Q: Which surface of the target does this binder cover? The target is a Trichinellida protein containing a DB domain of unknown function, and the binder is a 64-residue minibinder.

Target sequence: MQPGTCMPISNSESGGAGCGSAPDYSPCLPLDKANTLFRECCEQLNLGTCIRLCHYDVTLNKAKHLFDNGICTVEMIPKYLYCASQGKDNSACCAKKGVFKSGGDRCQKFCNSAGSEDTITPKDISCASQLHQILGCHWSGLK

Starting binder: LLEIYESLNPDEQKFFINFLKWVEKYFEKKKEENGGEPMPEEERQAFLKEFMAAFMVVIKALNQ

Predicted starting complex, target first:
Amino acid sequence: MQPGTCMPISNSESGGAGCGSAPDYSPCLPLDKANTLFRECCEQLNLGTCIRLCHYDVTLNKAKHLFDNGICTVEMIPKYLYCASQGKDNSACCAKKGVFKSGGDRCQKFCNSAGSEDTITPKDISCASQLHQILGCHWSGLK
Amino acid sequence: LLEIYESLNPDEQKFFINFLKWVEKYFEKKKEENGGEPMPEEERQAFLKEFMAAFMVVIKALNQ
């Protein structure tokens, strides 16, 4: 019996508990598999070298660096979020994690990327402070 | 406003300038959508104040 069987043993005995759902919104996929899906989607959508941003453990500093150098642009953000969410609405997780309390209701567009047509505006930059929580919710939403 | 800019280190100043370019593009897009009528000055100033507050939230997060 080897440590390599690190399946999360959650206390999901309550009828609604489990990975990917309330109340914990814990991920169902290991980080490595989730990052592979994210990167592959970004490659398919032609994000170019901005695919360096397509991992769930990206830091705000790395994101700033990639935008400052023109590697990522604001126009790429809708495709990025579509890939992060795989088209799923993760607004419930974001609400639970405090994204909207901390960043405001405007941040919903970053949590519900399924067919999102909302325009990203300069005032939305405050939502970047919630990057970890938003990506974590998208990760938790992967099946 | 100038005090905020001068409080930023050079990397943060570059970041700020890049986002100001985005604000200008946003204003130009709104003018185009409004049949060529620029956004009223009072409205642009209010937008800039909100943008500055949002920008400083990100700066604070970057320093944590």
């Amino acid at each position: 019996m080897q440590p390599g069987t690190c399946m999360p043993i959650s206390n999901s005995e309550s009828g609604g508990a489990g990975c990917g759902s309330a109340p914990d919104y814990s991920p169902c996929l290991p980080l490595d598999k989730a990052n592979t899906l994210f990167r592959e989607c970004c490659e398919q959508l032609n994000l170019g070298t901005c695919i360096r941003l397509c991992h769930y453990d990206v830091t705000l500093n790395k994101a700033k660096h990639l935008f400052d150098n023109g590697i990522c642009t604001v126009e790429m953000i809708p495709k990025y979020l579509y890939c992060a969410s795989q088209g799923k609405d993760n607004s419930a997780c974001c609400a639970k994690k405090g994204v909207f309390k901390s960043g405001g209701d405007r941040c919903q567009k970053f949590c519900n990327s399924a067919g999102s047509e909302d325009t990203i505006t300069p005032k939305d930059i405050s939502c970047a402070s919630q990057l970890h929580q938003i990506l974590g919710c998208h990760w938790s939403g992967l099946k | 406003l100038l005090e905020i800019y001068e409080s930023l280190n050079p990397d943060e100043q570059k970041f700020f300038i890049n986002f100001l370019k985005w604000v200008e593009k946003y204003f130009e897009k709104k003018k185009e959508e409004n049949g060529g009528e620029p956004m009223p000055e009072e409205e642009r100033q209010a937008f800039l104040k909100e943008f500055m507050a949002a920008f400083m939230v990100v700066i604070k997060a970057l320093n944590q």

A: It covers a mostly helical surface. Binder helix 2 lays F15 against target K64, F19 against target I125, and W22, V23 and Y26 around target P122. Helix 3 runs along target P122, K123, I125, S126 and S129, and its L62 meets target L60, N61 and K64. All structures and outcomes here come from computation, with no experiment behind them.

Q: Each candidate is compared with its parent, the best design so far. What does V57L/L62P do to the starting binder?

A: Predicted binding is much weaker. In the parent, V57 rests on target S126 and L62 on target L60, N61 and K64, but the candidate has no reliable placement. Proline may disrupt helix 3, though neither substitution is isolated.

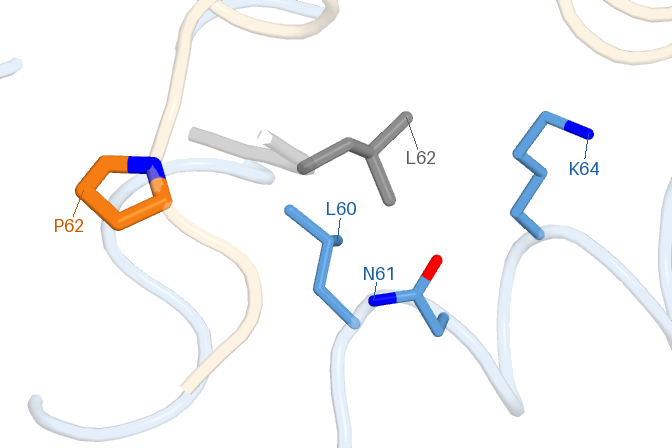
L62P overlaid on the parent's pose, with the old side chain gray, the new one orange, and target L60, N61 and K64 blue. The close-ups each come from a single predicted structure, whose polar contacts are dashed; the text goes by what most predictions agree on, which may be fewer bonds.

Q: What about E50N?

A: It is predicted to destabilize the complex. E50 on helix 3 forms a salt bridge with target K123. The shorter, neutral asparagine keeps no lasting contact, which probably explains the loss.

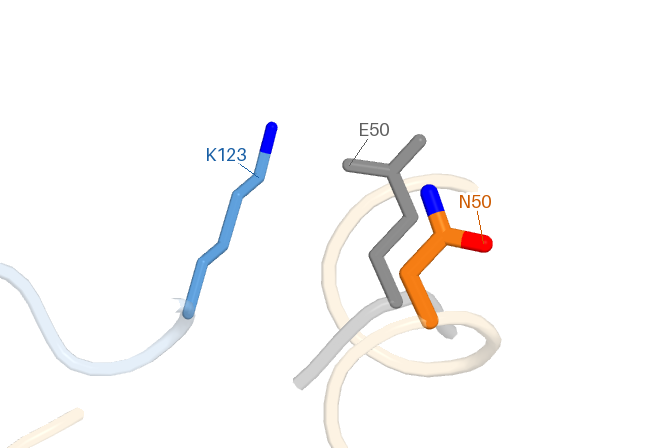
E50N beside target K123.

Q: How does V23M/A54Y/L62Y fare?

A: Predicted binding is far weaker. The parent's V23 touches target P122, its A54 target S126, and its L62 the patch around target L60. All three grow, so crowding is plausible, but the modelled complex is too uncertain to show it.

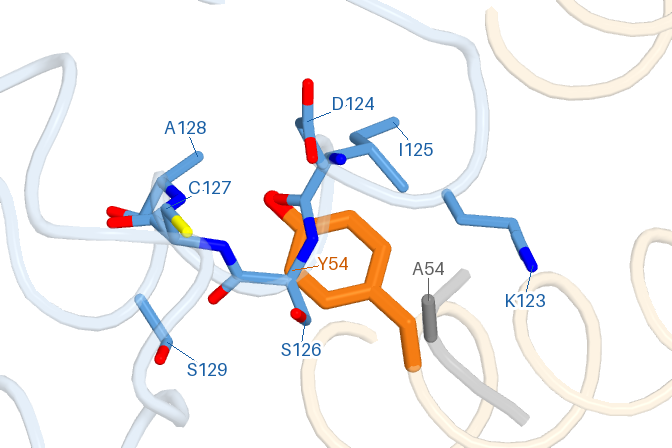
A54Y on the parent's pose, near target K123 through S129.

Q: And N18D/V57A?

A: The pair is predicted to destabilize the complex greatly, leaving no trustworthy arrangement. Binder N18 grazes target D68, so aspartate could bring repulsion, while alanine trims the side chain that meets target S126. Either could be responsible.

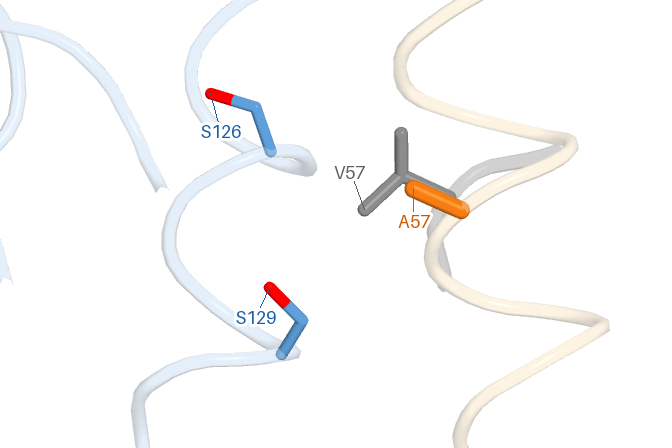
V57A with target S126 and S129.

Q: What happens with E50G/V58L/L62Y?

A: Predicted binding is much weaker, and the new contacts are unresolved. Glycine removes the charge paired with target K123 and tends to loosen helices. The other substitutions alter side chains resting on target I125 and the L60 patch.

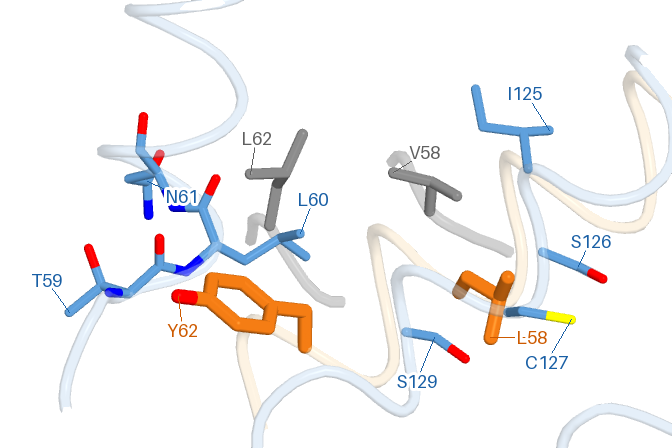
L62Y and V58L on the parent's pose, near target L60, N61, I125 and S126.

Q: What does L62W do alone?

A: It is predicted to destabilize the complex severely. Leucine fits against target L60, N61 and K64, whereas the tryptophan candidate finds no dependable position. The large ring may not fit there.

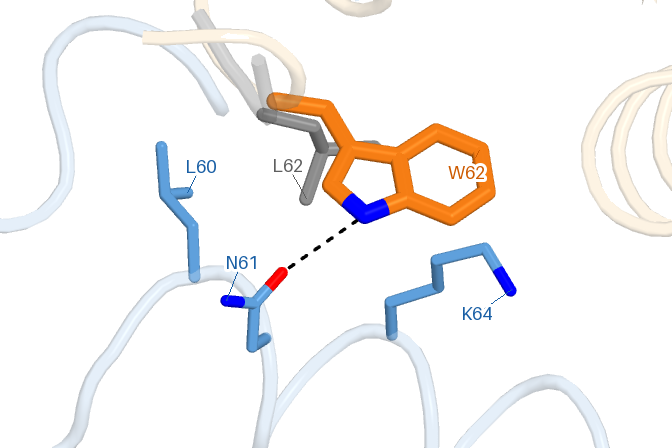
L62W beside target L60, N61 and K64.

Q: And L62A?

A: Predicted binding is again far weaker, with the binder's placement uncertain. Alanine favors helices but has little reach, which suggests that leucine's contact with the target's L60 patch matters.

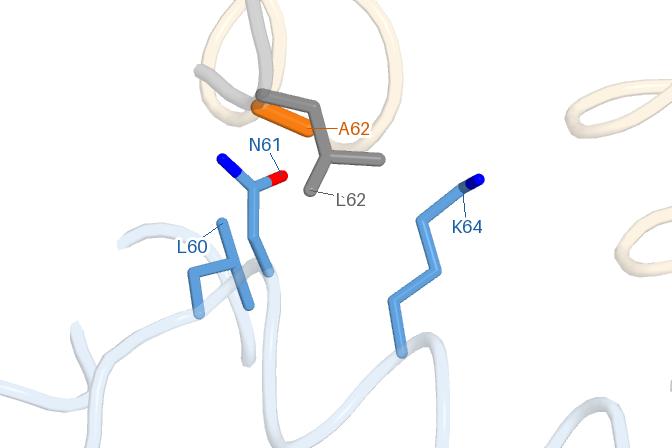
L62A with target L60, N61 and K64.

Q: How does D11S/K25R compare?

A: Predicted binding is stronger, and this candidate becomes the parent. On helix 2, D11 only brushes target K64, while serine hydrogen-bonds to it. R25 lightly reaches target V74 and E75, where K25 has no stable contact. The hydrogen bond seems the likelier contributor, but the substitutions are not separated.

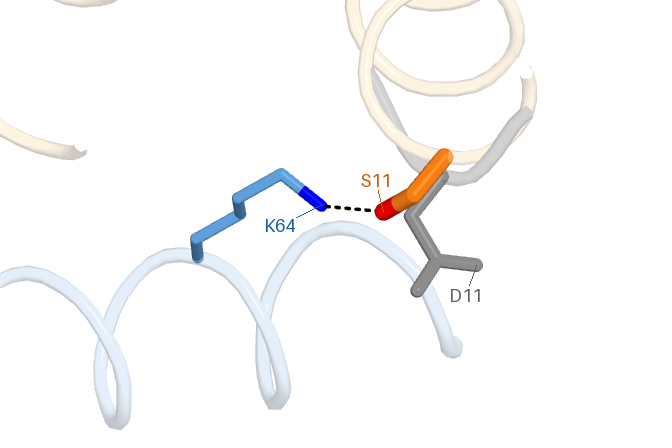
D11S beside target K64.

Q: What comes of E50Q/A54R/L62Q?

A: It is predicted to destabilize the complex markedly. Position 50 loses its charge opposite target K123, a long arginine replaces the alanine against target K123 and S126, and position 62 turns polar. Without a credible modelled arrangement, the cause stays open.

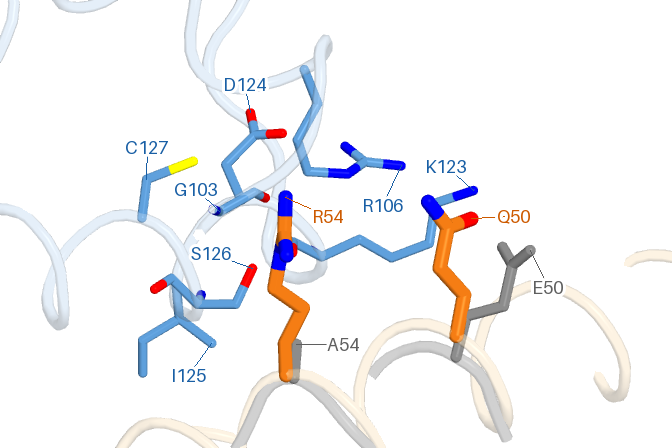
A54R and E50Q on the parent's pose, near target R106, K123 and S126.

Q: And K29R/M52K?

A: Predicted binding is about the same, so the parent stays. Neither original residue holds a target contact. R29 just skims target T119 and I120, and binder K52 remains uninvolved.

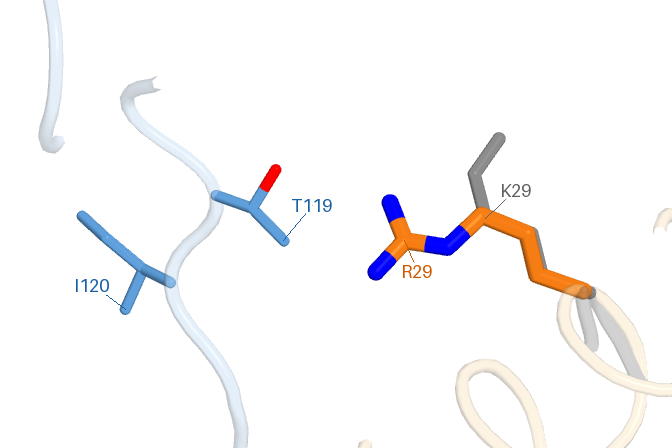
K29R near target T119 and I120.

Q: What about R25W/Y26W/E50Y?

A: This set is predicted to stabilize the complex and is carried forward. W25 loses arginine's faint contacts, and W26 covers target T121 and P122 as tyrosine does. Y50 gives up the salt bridge but still lies against target K123 and hydrogen-bonds to target R106. Its ring suits lysine's hydrocarbon stem, and its hydroxyl suits arginine.

Elsewhere, binder K14 and N18 gain hydrogen bonds to target N69 and D68, respectively, and F19 reaches target P122. Binder F47 leaves that proline, and A54 eases off target K123 and S126. No single substitution can take the credit.

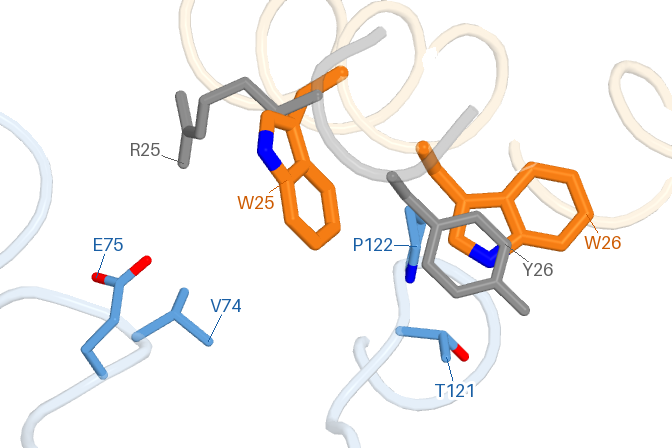
Y26W and R25W with target V74, E75, T121 and P122.

Q: What is the effect of S11D/W22V?

A: Predicted binding is much weaker. W22 spans target V74, I120, T121, P122 and I125, while valine scarcely reaches the proline. D11 exchanges serine's hydrogen bonds to target K64 for a salt bridge. Losing the broad ring is probably the larger cost, though that is an inference.

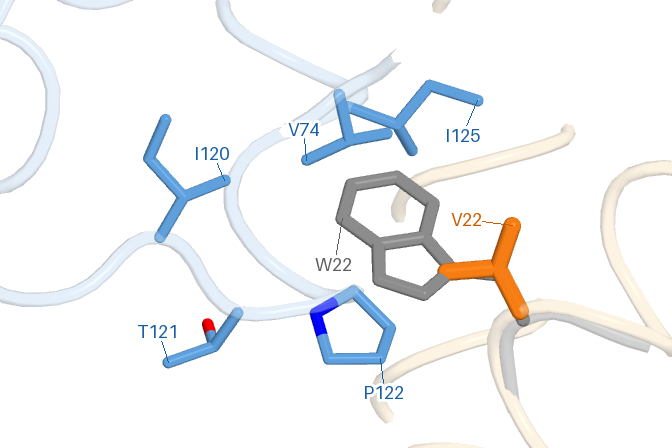
W22V among target V74, I120, T121, P122 and I125.

Q: And K29R by itself on this parent?

A: Predicted binding is essentially unchanged, and the substitution is not kept. Neither lysine nor arginine at this helix 2 position engages the target consistently.

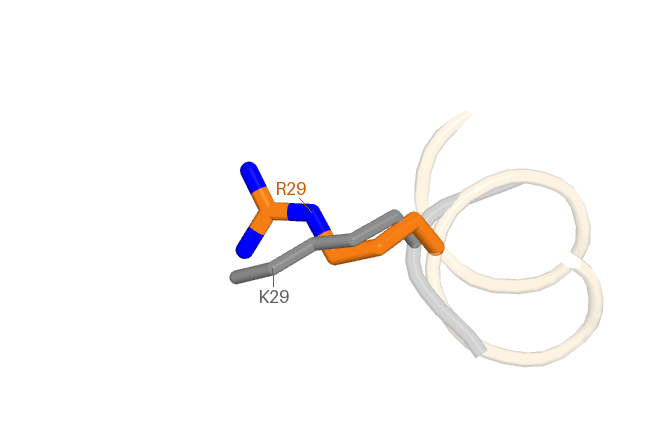
K29R, with no target residue close enough to draw.

Q: How does K14V/A54Q/L62Q do?

A: It is predicted to destabilize the complex greatly, and its contacts cannot be read reliably. Valine cannot reproduce K14's hydrogen bond to target N69. The glutamines add bulk near target S126 and replace leucine at the L60 patch, so all three could contribute.

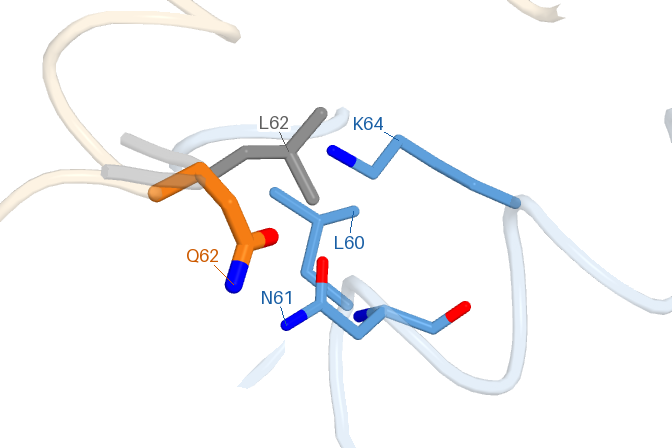
L62Q beside target L60, N61 and K64.

Q: What about F47D/F51E/L62D?

A: Predicted binding stays about level, so the parent is retained. D47 keeps contact with target K123 and adds a salt bridge, while E51, like F51, lies against target P122 and K123. D62 trades leucine's packing for a salt bridge with target K64, which loses its hydrogen bonds to binder S11. Binder A54 and V58 gain contact with target S126. Charge pairing may offset the losses, so leucine is replaceable in at least this combination.

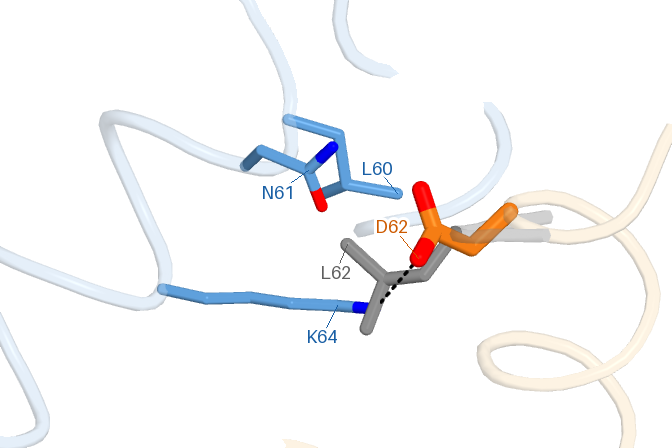
L62D with target L60, N61 and K64.

Q: What does F19A do?

A: Predicted binding is stronger, making this the new parent. F19 on helix 2 presses on target P122 and I125, whereas alanine only grazes I125. However, binder W26 now reaches target T119, F47 regains target P122, and F51 shifts from target K123 to I125. Removing the ring appears to let neighboring aromatics settle better.

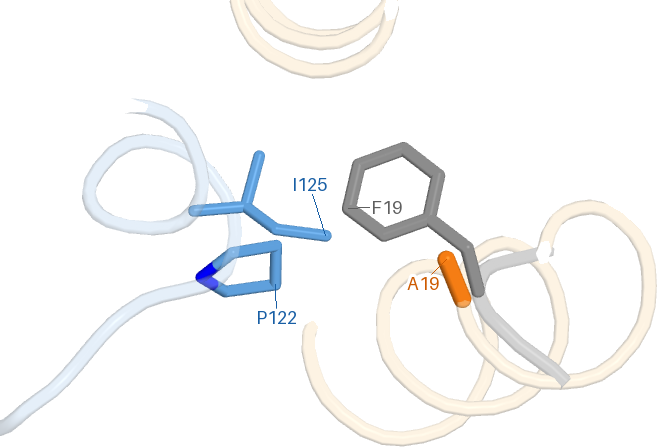
F19A beside target P122 and I125.

Q: And A19F/F47E?

A: The pair is predicted to destabilize the complex. F19 recovers its contacts, and E47 swaps packing on target P122 and K123 for a salt bridge to that lysine. Binder W26 loses target T119, F51 loses target I125, and Y50 loses its hydrogen bond to target R106. This fits renewed crowding at position 19, though F47E may share the cost.

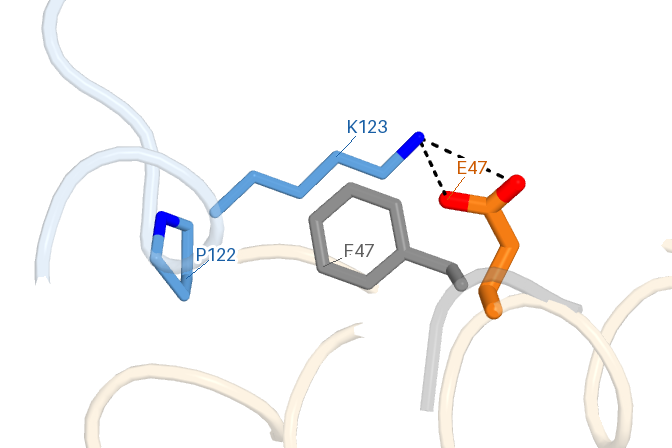
F47E with target P122 and K123.

Q: How does V23I/K29Y/Y50F turn out?

A: Predicted binding is far weaker, with no convincing placement. Phenylalanine lacks the hydroxyl that Y50 offers target R106, isoleucine adds bulk at target P122, and tyrosine replaces a lysine that skims target T119. Their separate effects are unknown.

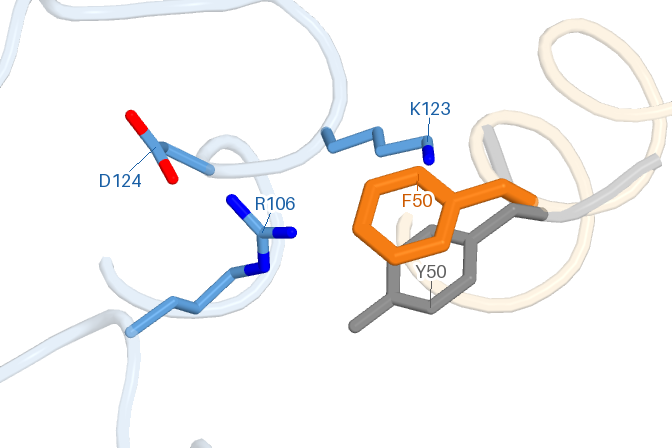
Y50F on the parent's pose, near target R106, K123 and D124.

Q: What about N18D/A19V?

A: It is predicted to destabilize the complex substantially. N18 hydrogen-bonds to the side chain and backbone of target D68, whereas aspartate puts like charges together. V19 contacts target I125, but binder K14 loses target D68 and N69, and S11 loses its backbone hydrogen bond to target K64. Repulsion is a likely cause, although added bulk at position 19 may also matter.

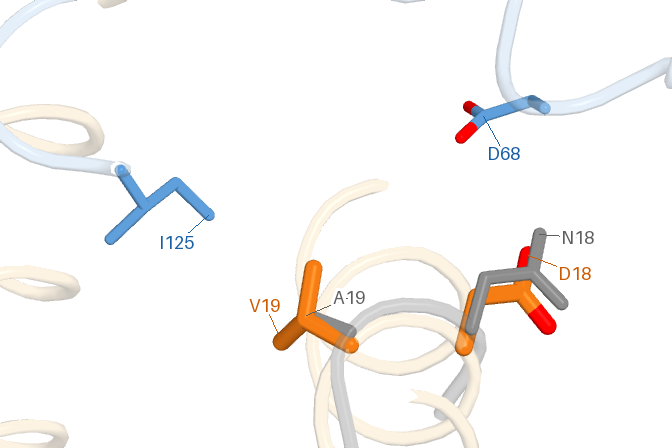
N18D and A19V with target D68 and I125.

Q: Which design is best overall?

A: It is the candidate that introduces F19A, carrying D11S/F19A/K25W/Y26W/E50Y relative to the start. Its predicted binding is much stronger than the starting binder's, and its interface is modelled with confidence.

Final binder: LLEIYESLNPSEQKFFINALKWVEWWFEKKKEENGGEPMPEEERQAFLKYFMAAFMVVIKALNQ

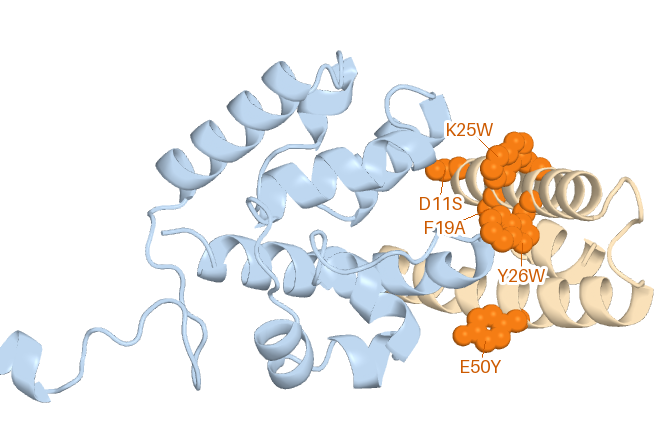
The whole final complex, with the target pale blue, the binder pale orange, and side chains that differ from the start as orange spheres.

Q: What does this target want from a binder?

A: The predictions favor aromatic side chains around target P122, supplied by binder W22, W26, F47 and F51, with a small alanine at 19 that seems to leave them room. They favor hydrogen-bonding residues at binder 11, 14 and 18, facing target K64, N69 and D68, and a tyrosine at 50 that engages target R106 and K123. Along helix 3, compact A54, V57, V58 and A61 cover target I125, S126, A128 and S129, and L62 fits the L60 patch. Many of these preferences rest on contacts and combined substitutions.

Single substitutions argue against tryptophan or alanine at binder 62, asparagine at 50 and phenylalanine at 19. Less directly, the predictions disfavor an acid at 18, a small residue at 22 and bulk at 54. Acids at 47, 51 and 62 are tolerated together but bring no predicted gain.